# Side-chain swaps in a minibinder for phage PAJU2 structural protein 3

The target is structural protein 3 from Pseudomonas phage PAJU2.

Target sequence: AKNNVVKAQGTDLYFIDPDTHVVMNAGCITSLSGIDTSIDQIETTCLNETARSYVAGLATPGTATFSINTNPQDPVHIRLLELKNAGVSLDWAVGWSDGTSAPTAVLDSSGEYDFDVPADRSWLLFEGYMNSFSFEFAQNAVVTSSIGIQVSGEPVLIPKSTS

Starting minibinder: SRVVNYGGLFTIEVSGKTVIVTLYEFGETYEFELKKEPESEEQLEQVLEFLKVMISNLIPYKRKKNQ

This is the structural model for those sequences.
Amino acid sequence: AKNNVVKAQGTDLYFIDPDTHVVMNAGCITSLSGIDTSIDQIETTCLNETARSYVAGLATPGTATFSINTNPQDPVHIRLLELKNAGVSLDWAVGWSDGTSAPTAVLDSSGEYDFDVPADRSWLLFEGYMNSFSFEFAQNAVVTSSIGIQVSGEPVLIPKSTS
Amino acid sequence: SRVVNYGGLFTIEVSGKTVIVTLYEFGETYEFELKKEPESEEQLEQVLEFLKVMISNLIPYKRKKNQ
């Protein structure tokens, strides 16, 4: 949309705080890599087309890498550092630039909190723990951090609803 | 390497690209990396001041969580 091109160019990263169950916004990420599961690894085992359908969910999880501008007074960025140090697995939601709505956390039937994502935005959901959190200091530049997440299981893509 | 003690509350150690922070009140140690080793005393001071602020803000957060 023409007005939204001016407003939102980035992708937002959210996680659910494992202690409070509050959805936290890590902010507008500047890059995202490594979430794609490798279908090529399955094909190098010479599986036929039917077998590829059956094993698509067994792709090897990768490491997702995000970059943020780090604010030492932002409680979300401080919480991320604490959670990285704790090594806990988190639920992550990436909201695409085709919407601006935030997700909520809801209690599922098994007693665990999961994301409830709005239909007016596309989402990529995955689970994983932070395995790296680095800082870059450059002259006359903002401090940035690169956050590595070891993805577990299969990421889930939820396209924006067109109806 | 450089080790700085901030009033007995925490220490920050910078050794090459490795940063180790010790929080005495909680008995916790944080380890993380710099993208590149500080090239000057001025850059090292910039790193320490940034981390000092961040860790100083972490302490009240952890106290509130433990209430």

Every structure here, and every verdict on whether a swap strengthens, weakens or maintains binding, is computed rather than measured.

1. F32L with Q43E is expected to reduce affinity. On the binder's fourth strand, leucine keeps phenylalanine's contacts with target L81 and F135. In the binder's helix, glutamate loses glutamine's hydrogen bond to the target backbone at F137. Either swap could be responsible, and the starting design remains the parent.

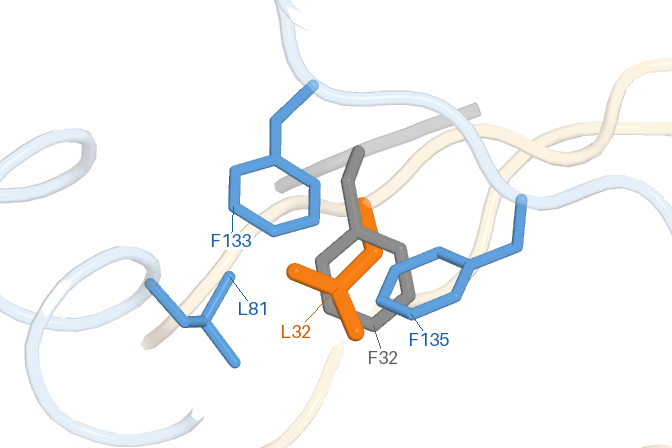
F32L beside target L81, F133 and F135, with the old side chain gray, the new one orange and target residues blue. The close-ups each come from a single predicted structure, whose polar contacts are dashed; only those that persist from model to model count as bonds in the text.

2. T29I is predicted to bind more tightly and becomes the parent. Threonine and isoleucine both merely graze target N85 from the fourth strand, so the contacts do not explain the gain.

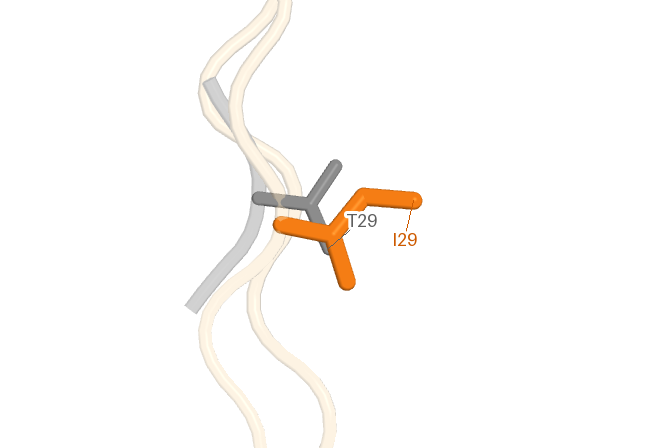
T29I, with no target residue near enough to draw.

3. Together, L9E and Q43E are predicted to be harmless, but neither is kept. Binder position 9, on the second strand, makes no lasting target contact either way. E43 again gives up the bond to target F137 and only brushes Q139, suggesting that this bond is dispensable.

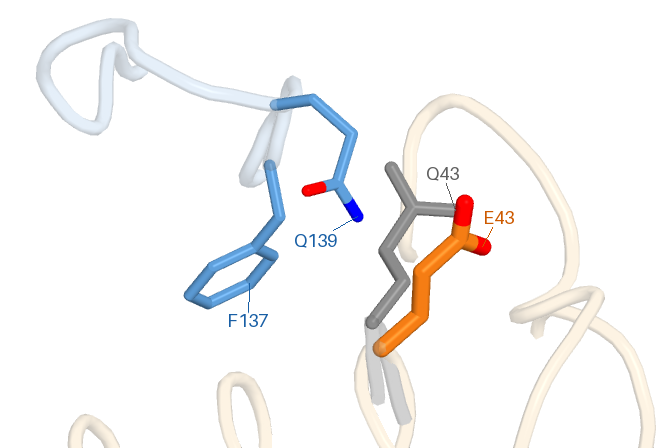
Q43E near target F137 and Q139.

4. M54F with K65L ranks level with the parent, which stays. Both sit in the helix. Phenylalanine meets the same target residues as methionine: P72, H77, I78, L81 and F135. Leucine loses lysine's salt bridges to target D19 and E82 but also removes a positive charge near R79, effects that may offset each other.

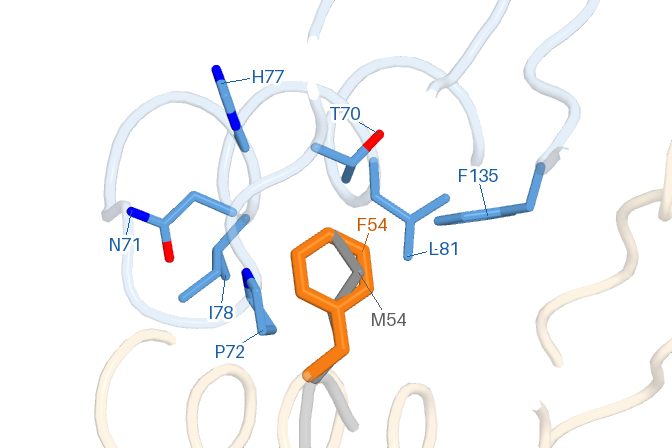
M54F among target residues including P72, I78, L81 and F135.

5. N57P and L58W together are expected to hurt badly and are discarded. Proline touches target Q73 but loses asparagine's hydrogen bond to the P72 backbone and its contact with I78. Tryptophan extends leucine's contact with target I78 to H77 and L81. Proline may distort the binder's helix, or the large ring may crowd the interface.

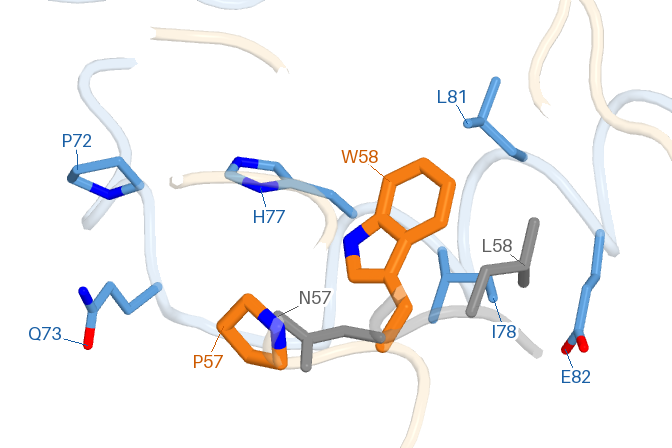
N57P and L58W with target P72, Q73, H77, I78, L81 and E82.

6. Q46R with F50S ranks far lower, so the parent stands. The design cannot be placed reliably on the target, leaving only the old contacts as clues. From the helix, Q46 rests against target F137, while F50 nestles among T70, P72, F135, F137 and V143. Small, polar serine probably leaves that largely hydrophobic pocket unfilled.

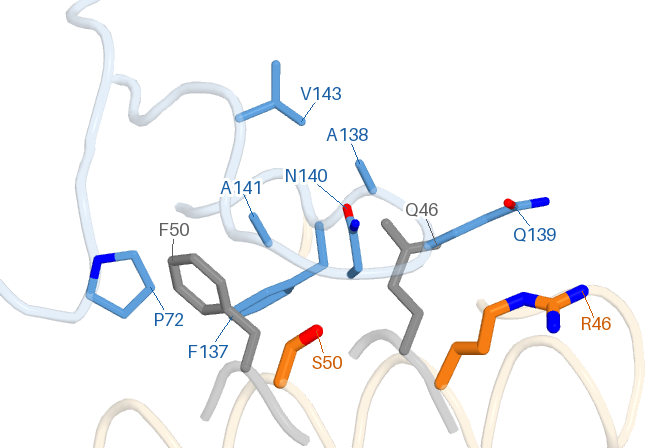
Q46R and F50S with target residues including P72, F137 and V143.

7. Y30L plus Q46M is predicted to bind more weakly and is dropped. On the fourth strand, leucine keeps tyrosine's contact with target N85 but trades hydrophobic L81 for charged E82, plausibly a poorer partner. Methionine only skims target F137 and A138, whereas glutamine lies against F137. Both swaps may contribute.

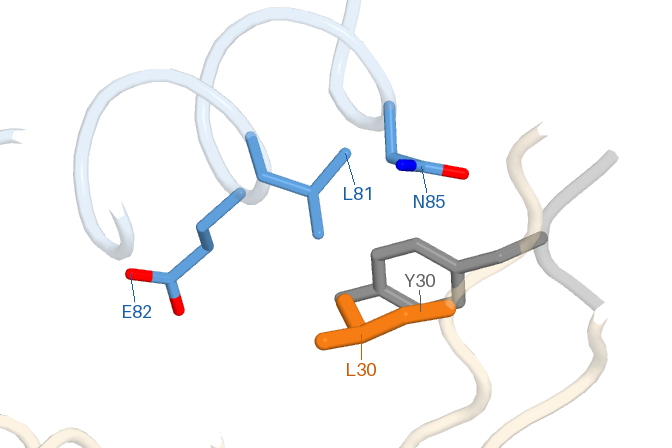
Y30L beside target L81, E82 and N85.

8. F32L paired with Q46R is expected to enhance affinity, and both carry forward. L32 retains the contacts with target L81 and F135. R46 still lies against target F137 and adds hydrogen bonds to the backbone of A138 and A141. Arginine's long reach into this loop is a likely explanation, though neither swap is tested alone. The result also points to F50S as the problem in design 6.

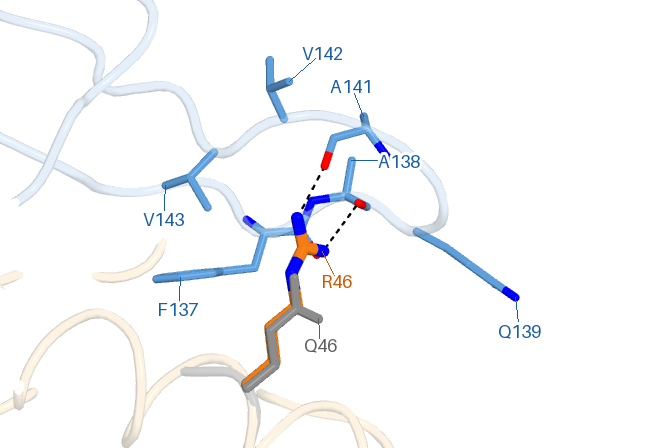
Q46R alongside target residues including F137, A138 and A141.

9. M54F on its own leaves predicted affinity about the same and is not adopted. The ring keeps methionine's target partners and adds T70. As in design 4, this site seems to accept either large hydrophobic side chain.

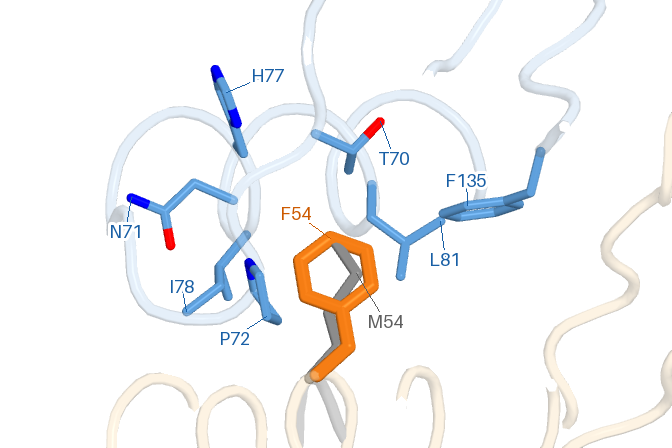
M54F with target residues including T70, P72, H77 and F135.

10. The design with K35T and L58Y ranks lower and is set aside. In a binder loop, threonine preserves the backbone hydrogen bond to target F135 and the contact with E136, but loses lysine's packing against S134 and F135. Tyrosine keeps leucine's contact with target I78, reaches P75 and hydrogen-bonds to E82. Meanwhile, binder Y30 and M54 both lose target L81, so lost packing may outweigh the new bond.

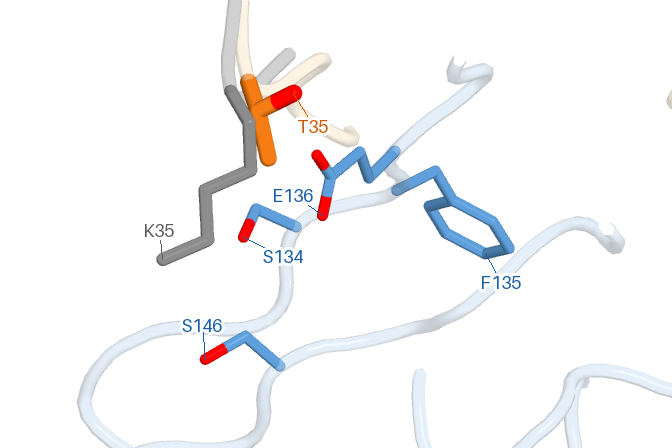
K35T near target S134, F135, E136 and S146.

11. Combining Y30N and Y61W is predicted to be very harmful, and both are rejected. No dependable model of the complex emerges. In the parent, Y30 covers target L81 and N85, while Y61, in the helix, hydrogen-bonds to target R79 and leans on R79 and E82. Asparagine may be too small and polar, or tryptophan too bulky.

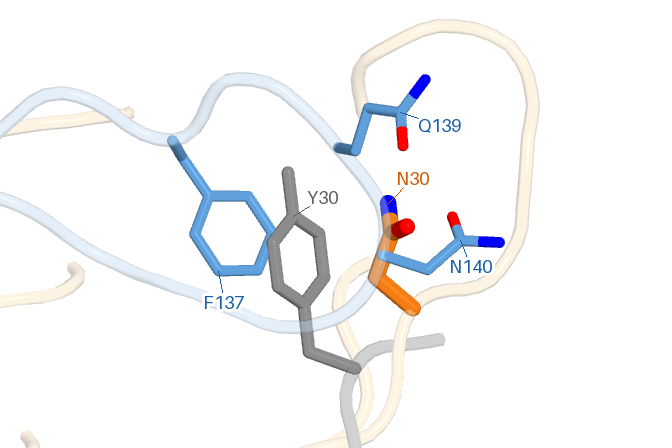
Y30N with target F137, Q139 and N140, the old binder overlaid on the new pose.

12. L51F is expected to help and joins the parent. Leucine at this helix position reaches only target F135, whereas phenylalanine touches both F135 and F137. A ring probably fits this aromatic patch better, even though binder L32 and M54 lose their own contacts with F135.

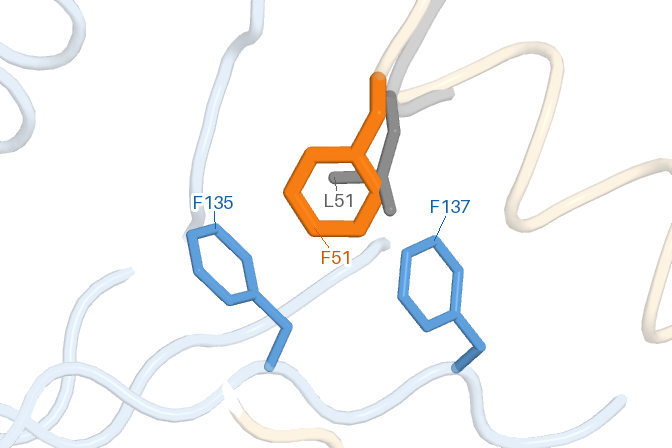
L51F beside target F135 and F137.

13. Y61M with K65E ranks higher, giving a new parent. In the preceding parent's model, Y61 touches only target P75, while flexible methionine reaches P75, I78 and R79. Glutamate turns lysine's repulsion from target R79 into a salt bridge, although it forfeits the bridges to D19 and E82 and sits near E82's negative charge. The gain could come from packing, charge or both.

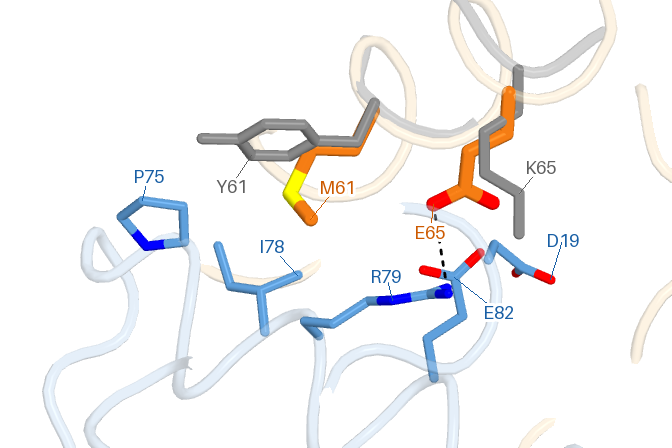
Y61M and K65E with target D19, P75, I78, R79 and E82.

14. L58F and E65F are expected to reduce affinity sharply, so neither stays. F58 meets target I78 and E82 just as leucine does, but F65 loses the R79 salt bridge and finds no stable partner. Binder Y30 and M54 again lose target L81, as in design 10. Since design 4 tolerates an uncharged residue at 65, crowding by the ring at 58 is a reasonable suspect.

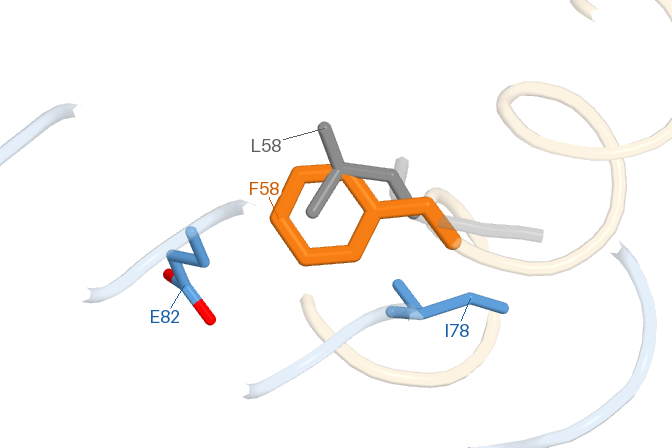
L58F next to target I78 and E82.

15. V53Y is predicted to be neutral, leaving the parent unchanged. Tyrosine keeps valine's contact from the helix to target P72 and adds packing and a hydrogen bond with Q73. The contacts do not reveal why these additions bring no benefit.

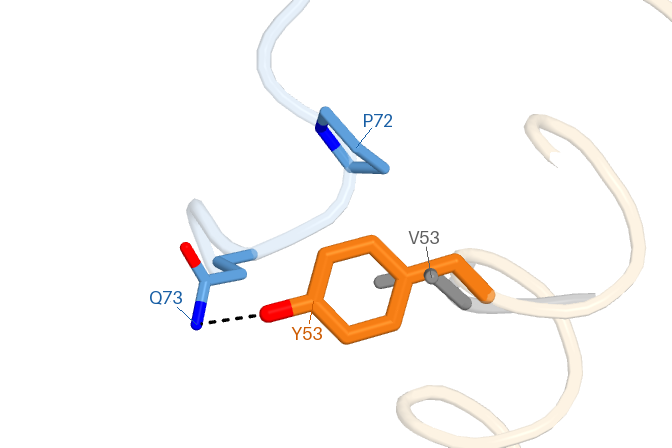
V53Y beside target P72 and Q73.

The best overall is design 13, which carries T29I, F32L, Q46R, L51F, Y61M and K65E and is predicted to bind far more tightly than the start.

Final sequence: SRVVNYGGLFTIEVSGKTVIVTLYEFGEIYELELKKEPESEEQLERVLEFFKVMISNLIPMKRKENQ

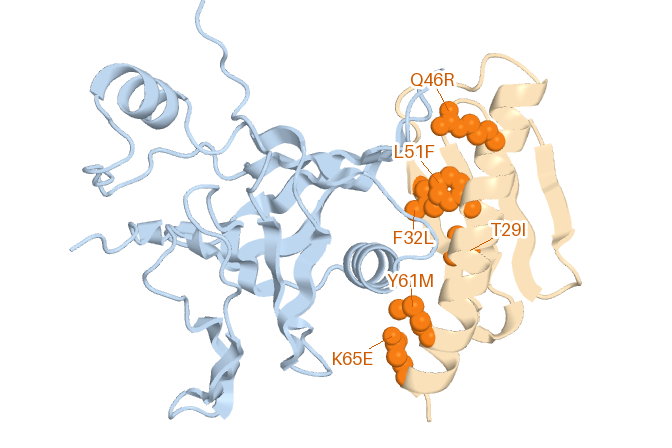
The whole final complex, with the target pale blue, the binder pale orange and side chains that differ from the start as orange spheres.

The predictions favor a binder that covers the target's hydrophobic surface around P72, I78, L81, F135 and F137. On the binder's helix, that means phenylalanines at 50 and 51, methionine or phenylalanine at 54, and leucine at 58. Alongside, binder Y30 and L32 cover target L81, while the backbone at binder positions 33 and 35 pairs with target F135. Isoleucine is preferred to threonine at 29, for reasons the contacts leave open.

Around this core, the favored binder has R46 bonding to the target loop at A138 and A141, N57 bonding to target P72, and flexible M61 against the target helix. Binder K62 and E65 form salt bridges with target E82 and R79, respectively.

The predictions disfavor designs with serine at binder position 50, proline at 57, an aromatic ring at 58, or a smaller replacement for Y30. Each of those appears only alongside another swap, so the individual blame remains an inference.